# Shaping a nanobody against acyl carrier protein

A phenylalanine stood out from a helix of acyl carrier protein, offering its aromatic ring to two loops of a nanobody. All structures here were computed rather than measured, and each change in binding reflects how a structure prediction model rated that mutant's interface.

Target sequence: MSSQQVPSSLRDILADILEISPEEVTPELGVGTIDNWDSFRHLQAILAIEGEYGVQFDPSRIAELTTVSLIQAELVAKGATL

Starting nanobody: QVQLQESGGGLVQAGGSLRLSCTTSGRTSSLKIVSWFRQAPGEEREFVGAIIASYDSADYADSVKGRFTISRDNAKNTFYLQMNSLKTEDTAVYYCAANERPLRPRKLNADYWGQGTQVTVSS

This is the structural model for those sequences.
Amino acid sequence: MSSQQVPSSLRDILADILEISPEEVTPELGVGTIDNWDSFRHLQAILAIEGEYGVQFDPSRIAELTTVSLIQAELVAKGATL
Amino acid sequence: QVQLQESGGGLVQAGGSLRLSCTTSGRTSSLKIVSWFRQAPGEEREFVGAIIASYDSADYADSVKGRFTISRDNAKNTFYLQMNSLKTEDTAVYYCAANERPLRPRKLNADYWGQGTQVTVSS
Repeated sequence: MSSQQVPSSLRDILADILEISPEEVTPELGVGTIDNWDSFRHLQAILAIEGEYGVQFDPSRIAELTTVSLIQAELVAKGATL
Repeated sequence: QVQLQESGGGLVQAGGSLRLSCTTSGRTSSLKIVSWFRQAPGEEREFVGAIIASYDSADYADSVKGRFTISRDNAKNTFYLQMNSLKTEDTAVYYCAANERPLRPRKLNADYWGQGTQVTVSS
């Protein structure tokens, strides 16, 4: 149910990178809630998401995008259609 | 439109060190991840490590973590695999690989592959 609040393309990217099921990708999922989301995978995810949505995040903000919900909000702020 | 060329392989005694190079040419700005794989005779090609080209951030297989380091020299369009504390089990052909998509660096799905360089670790 809560993973359904995450757009399918974003959910699939994160599930793939973090090696978890799509159902585990909830808005609350983040760096602090899963050990596998390290700095390498964070940057990998940011690059994949930028490519998927055709946006470019501000480098100074990348470290602040620590949860799925924060990433979604930043995508909307950058003009992505979720 | 990207070419990869490995170099630096050779014969080294166990406990020794060796540095491999992966020189990239062509449309190299499109590369997101550069990876190293290896293949011993009769075995499947296995992941060694990967670096995110734009952030100098690396991930490694457990079997090499702490012994191997991946780095980049942007001026030379070259990625390095520094191999320390080498073991006979590290004997393999080493391949560099590159992806234009930043997904699945541990999989054998890279867009570009080098031809490989032999590393032989003698006891």

Numbering runs sequentially along each chain and follows no antibody scheme. The phenylalanine, target F40, met the binder's I52 and D59 in CDR2 and P105 in CDR3. Binder Y55 lay against target L43 and L47, while binder P102, L103 and R104 reached target Q44, I17 and D16, respectively. Each mutant was made from, and compared with, the best nanobody so far, called the template.

## 1. D59Q+P102Q+P105Y

Predicted binding was much weaker. Binder D59 and P105 had rested on target F40, and P102 had hydrogen-bonded through its backbone to target Q44. The mutant could not be placed reliably. Losing two prolines may have loosened CDR3, but no single replacement could be blamed.

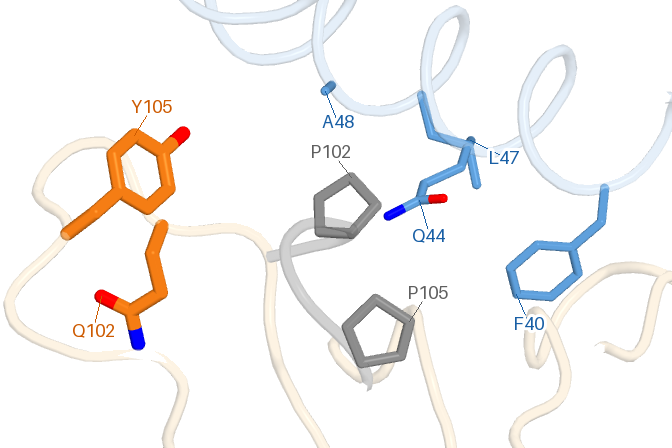
P105Y and P102Q are laid onto the template's pose, with old side chains gray, new ones orange, and target F40, Q44, L47 and A48 blue. In every panel, a dashed line is a polar contact in that particular model; the text goes by what most predictions agree on, which may be fewer bonds.

## 2. S57V

Computed binding went up. In CDR2, serine had only grazed target S39, F40 and L43, whereas valine settled against all three. Binder A50 also gained contact with target F40, and binder P102 with target Q44. A small nonpolar branch probably suited this largely hydrophobic patch better than a hydroxyl did. S57V entered the template.

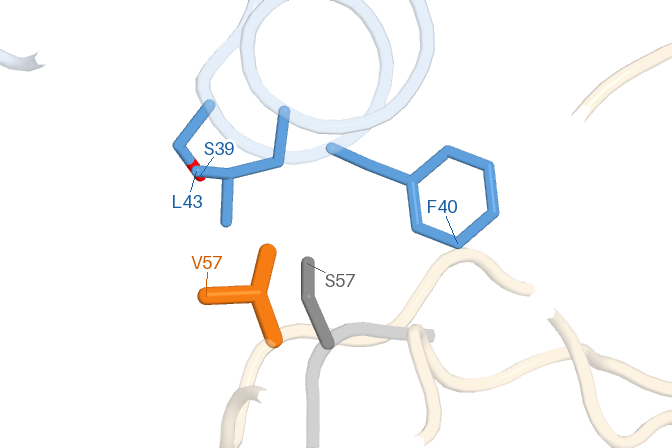
S57V is shown with target S39, F40 and L43.

## 3. A58K+D59L+R104N

Computed binding fell sharply. Binder position 58 stayed marginal, and leucine at 59 still touched target F40. In CDR3, asparagine traded the salt bridge between R104 and target D16 for a hydrogen bond to target E19. The lost charge pair was a plausible cause, though it was not tested alone.

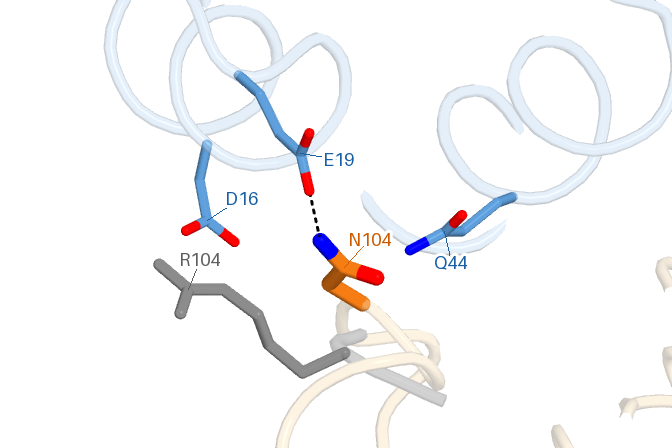
R104N is shown with target D16, E19 and Q44.

## 4. I52V+Y55V+V57L

This CDR2 mutant had far weaker predicted binding. Valine at 52 kept target F40 but exchanged target Q44 for L43, valine at 55 hardly reached L43, and leucine at 57 kept the same partners. Shortening two side chains while lengthening a third may have spoiled their joint fit.

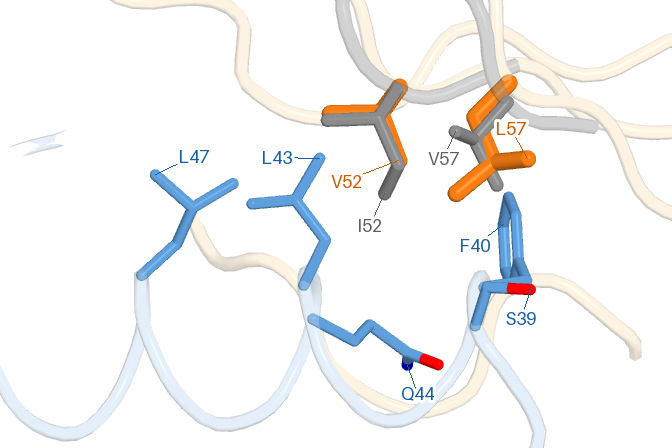
V57L and I52V appear beside target S39, F40, L43, Q44 and L47.

## 5. A50V+A58V

Predicted binding was weaker. In CDR2, position 50 still leaned on target F40 and position 58 still skimmed it, but binder V57 lost target S39. The added bulk brought no new partners and perhaps nudged the loop aside.

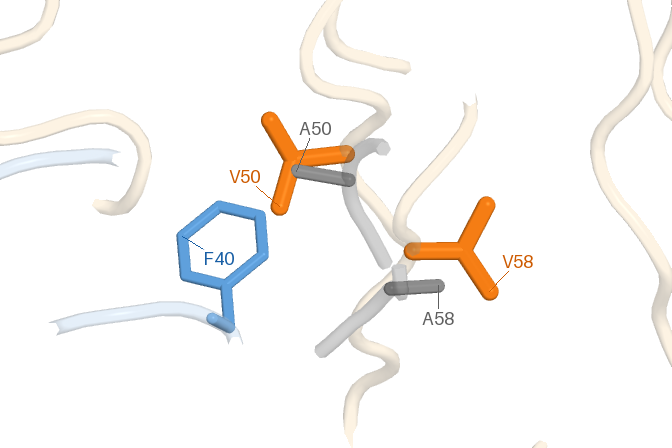
A50V and A58V are shown with target F40.

## 6. P102L

Computed binding dropped steeply. Leucine preserved this CDR3 position's contacts with target L47 and A48, but both the packing against target Q44 and the backbone hydrogen bond to it disappeared. Proline's ring restricts the backbone, and probably held it in the shape that bond required.

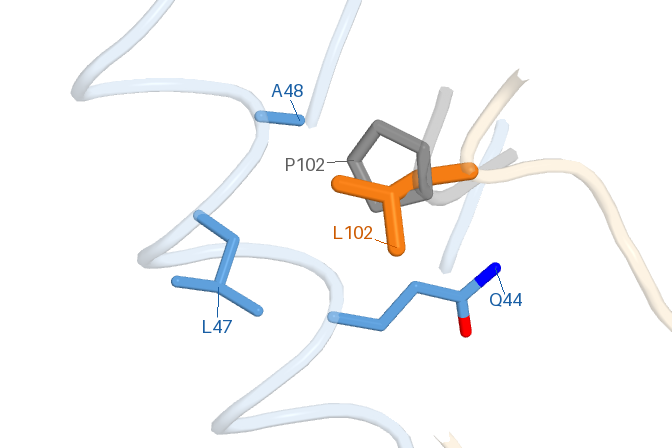
P102L appears with target Q44, L47 and A48.

## 7. N109D

Predicted binding became stronger, and N109D was carried forward. Neither residue at this CDR3 position touched the target consistently, and binder P102 lost its packing against target Q44. The replacement added a negative charge, but the contacts did not explain the gain.

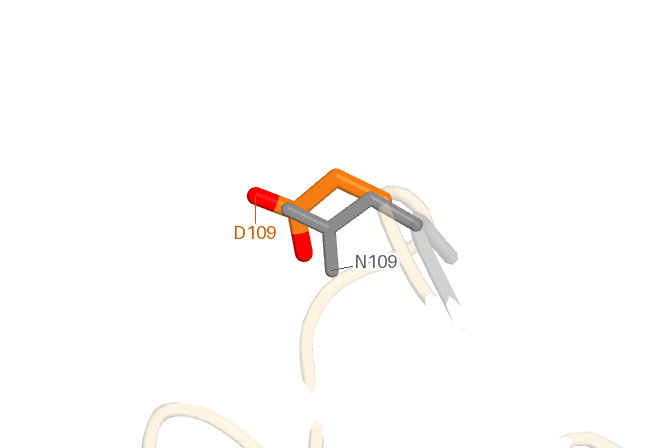
N109D is shown with no target residue close enough to draw.

## 8. S54E

Computed binding was essentially unchanged, so the template kept serine. Both side chains merely brushed target L47 from CDR2. Binder Y55 picked up target L47 while binder V57 let go of target S39, shifts that may have offset each other.

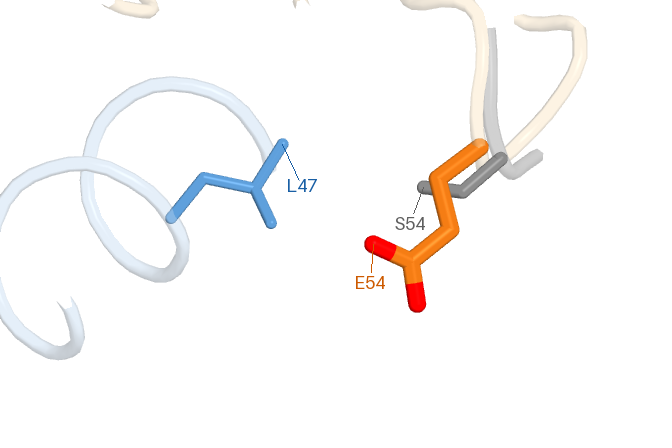
S54E is shown near target L47.

## 9. Y55I

Computed binding went down. Isoleucine touched target L43, as tyrosine had, so the loss did not come with a change of partner. The broad ring perhaps covered this surface better than a shorter, branched side chain could.

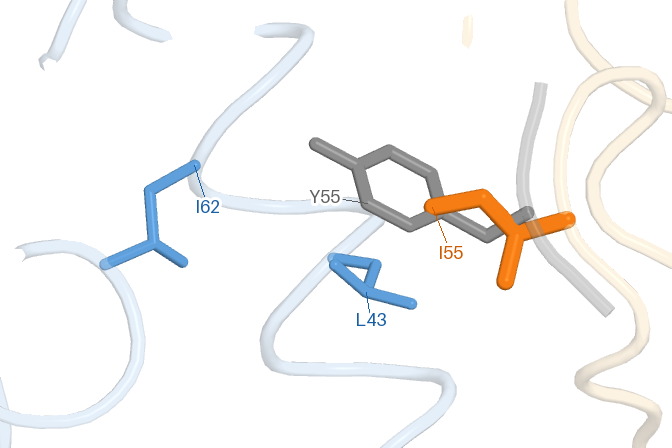
Y55I appears with target L43 and I62.

## 10. D59K

Predicted binding was far weaker. Binder D59 had lain against target F40 and close to the like charge of target D38, so a positive residue might have seemed attractive. Yet no dependable pose emerged. Lysine may have disturbed the packing at F40 or been repelled by target R41.

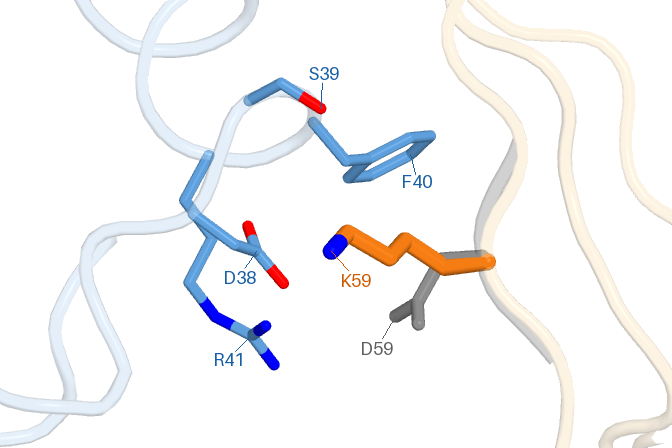
D59K is laid onto the template's pose beside target D38, S39, F40 and R41.

## 11. A50F

Computed binding went down by a wide margin. The methyl group of binder A50 had sat against target F40, and with phenylalanine the complex could not be modelled with confidence. There was probably little spare room here, consistent with the decline in the mutant containing A50V.

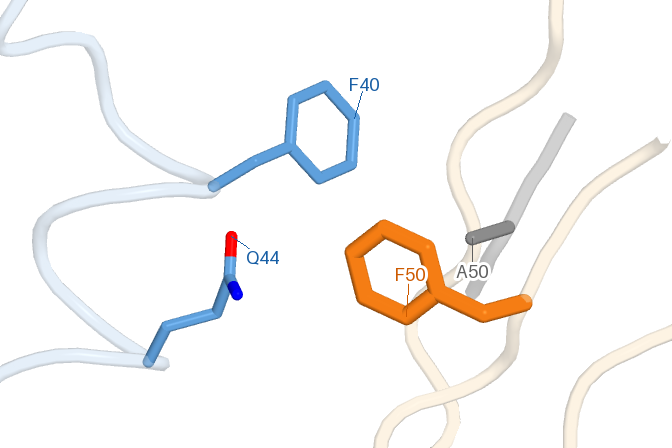
A50F is shown with target F40 and Q44.

## 12. I52L+Y55D+D109N

Predicted binding weakened greatly. Leucine at 52 retained target F40 and L43, but aspartate at 55 nearly lost L43, and binder A50 came away from F40. A short, charged side chain likely suited that hydrophobic surface poorly. The mutant also undid the favorable N109D, so the causes could not be separated.

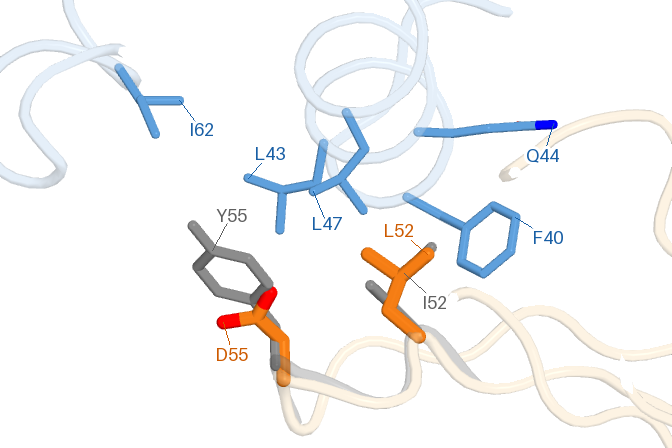
I52L and Y55D appear with target F40, L43, Q44, L47 and I62.

## 13. V57Q+D59L+P102I

Computed binding fell a long way, and the nanobody's placement became uncertain. Binder V57 and D59 had both contacted target F40, while P102 had supplied the hydrogen bond to target Q44. Given the result of P102L, losing the proline probably contributed.

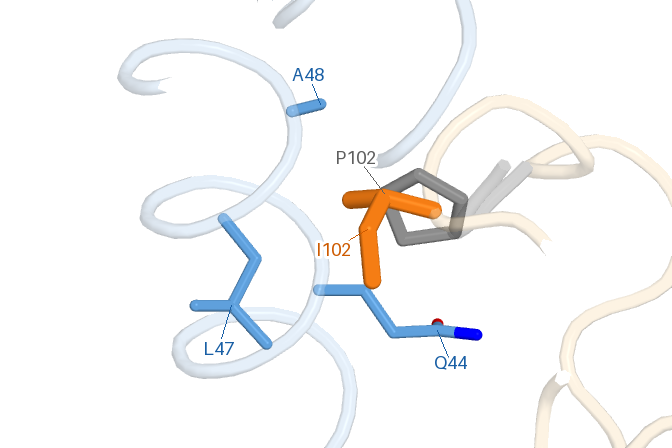
P102I is shown with target Q44, L47 and A48.

## 14. D56G+D109N

The mutant's predicted binding was weaker. Neither position had a lasting target contact before or after. Binder Y55 and R104 gained packing against target L47 and D16, respectively, while binder V57 lost target S39. Reversing N109D could have accounted for the decline, leaving the effect of D56G in CDR2 unclear.

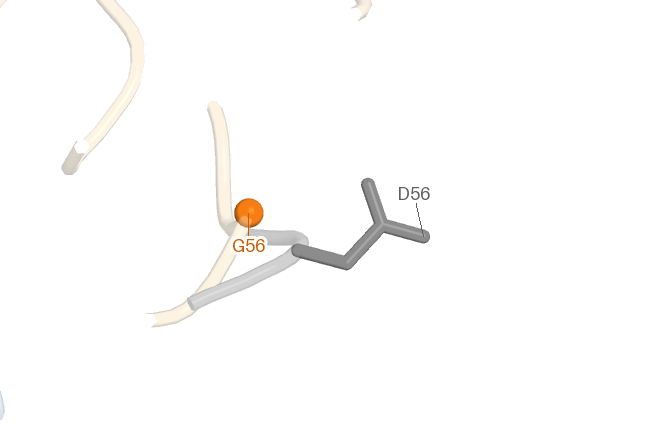
D56G is shown with no target residue near enough to include.

## 15. I52Y

Predicted binding was much weaker. Isoleucine had nestled against target F40 and L43, whereas tyrosine yielded no trustworthy pose. Its large, rigid ring was probably too bulky for the space between CDR2 and the helix.

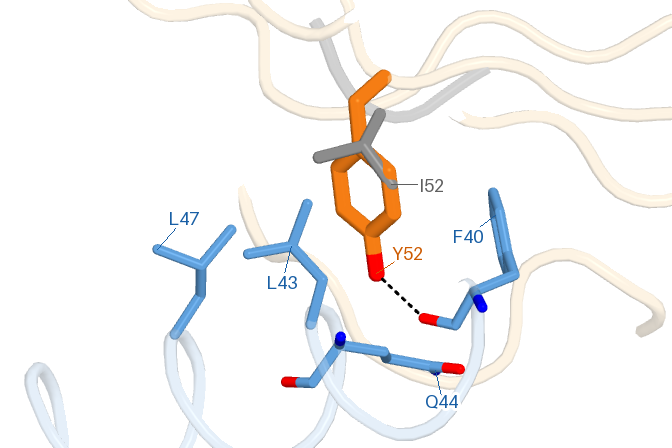
I52Y appears beside target F40, L43, Q44 and L47.

## 16. L31I+L103F+K107G

Computed binding rose, and all three replacements joined the template. In CDR3, L103 had touched target I17, while phenylalanine spanned target I13, I17 and A48. Binder P102 also regained its packing against target Q44. Positions 31 in CDR1 and 107 in CDR3 made no persistent contact in either form. Wider hydrophobic coverage was the likeliest explanation, although L103F was not isolated.

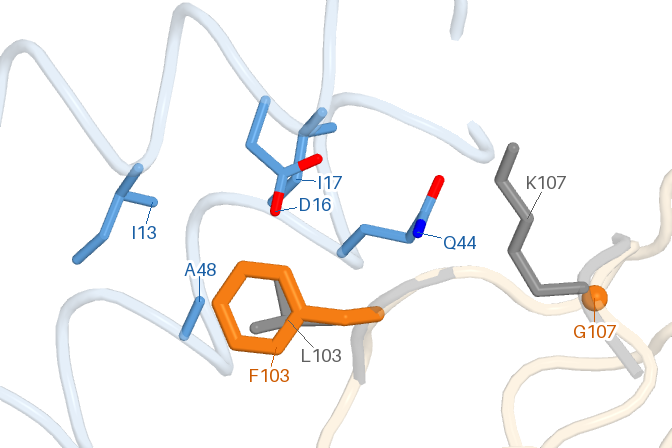
L103F and K107G are shown with target I13, D16, I17, Q44 and A48.

## 17. V57I

Computed binding went down. Isoleucine met target S39, F40 and L43 just as valine had, but binder F103 lost target I13. One extra carbon in CDR2 may have shifted the nanobody enough to affect CDR3.

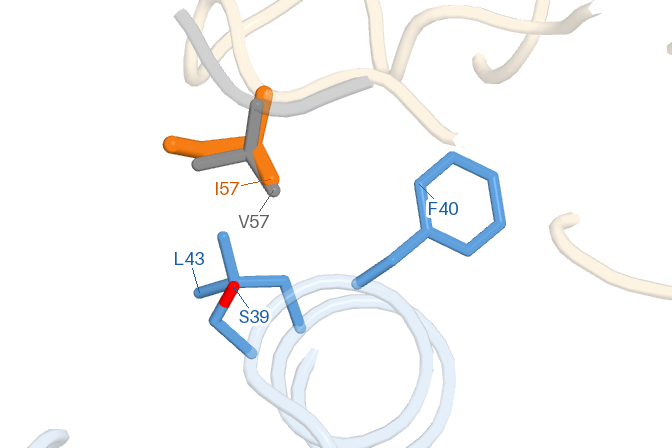
V57I appears with target S39, F40 and L43.

## 18. D56G+N99F

Predicted binding was stronger, and both replacements were kept. Neither position 56 in CDR2 nor 99 in CDR3 held a steady target contact before or after. Elsewhere, binder Y55 gained target L47 and I62, binder I52 moved from target L43 to Q44, and binder P102 lost its packing against Q44. Binder R106 no longer sat near the like charge of target R41. These shifts suggested an indirect effect on loop shape that could not be assigned to either replacement.

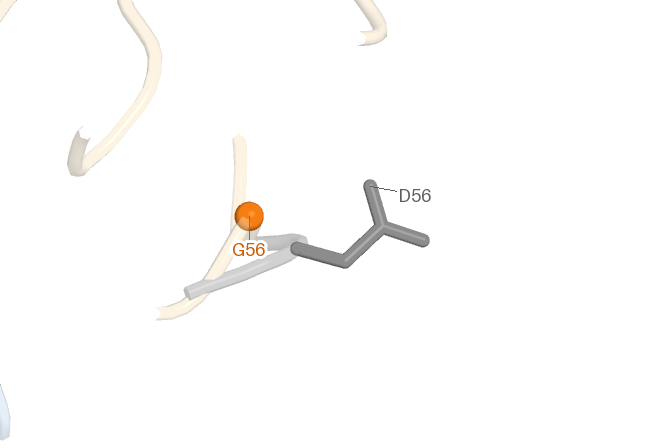
D56G is shown without target residues, none being close enough to draw.

## The resulting design and what the target favored

The best design carried L31I+D56G+S57V+N99F+L103F+K107G+N109D. Its predicted binding was far stronger than the starting nanobody's, and its interface was modelled with confidence.

Final nanobody: QVQLQESGGGLVQAGGSLRLSCTTSGRTSSIKIVSWFRQAPGEEREFVGAIIASYGVADYADSVKGRFTISRDNAKNTFYLQMNSLKTEDTAVYYCAAFERPFRPRGLDADYWGQGTQVTVSS

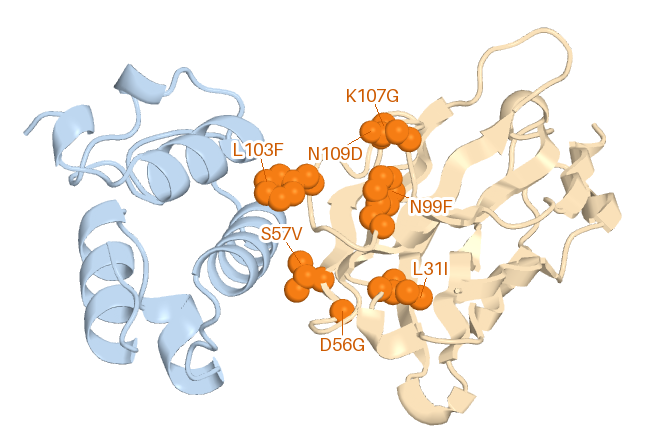
The whole complex shows the target in pale blue, the binder in pale orange, and side chains changed from the start as orange spheres.

The predictions favored a close fit around target F40, built from binder A50, I52, V57, D59 and P105. Size appeared to matter as much as hydrophobicity: alanine suited position 50, isoleucine suited 52, and valine did better than serine or isoleucine at 57. Aromatic rings fitted farther out, with binder Y55 over target L43, L47 and I62, and binder F103 over target I13, D16, I17 and A48.

The modelled polar anchors were the backbone hydrogen bond from binder P102 to target Q44 and the salt bridge from binder R104 to target D16. Aspartate was also preferred at binder position 109, for reasons the contacts did not reveal. The predictions argued against large rings at binder positions 50 and 52, lysine at 59, smaller side chains at 55, and giving up the proline at 102.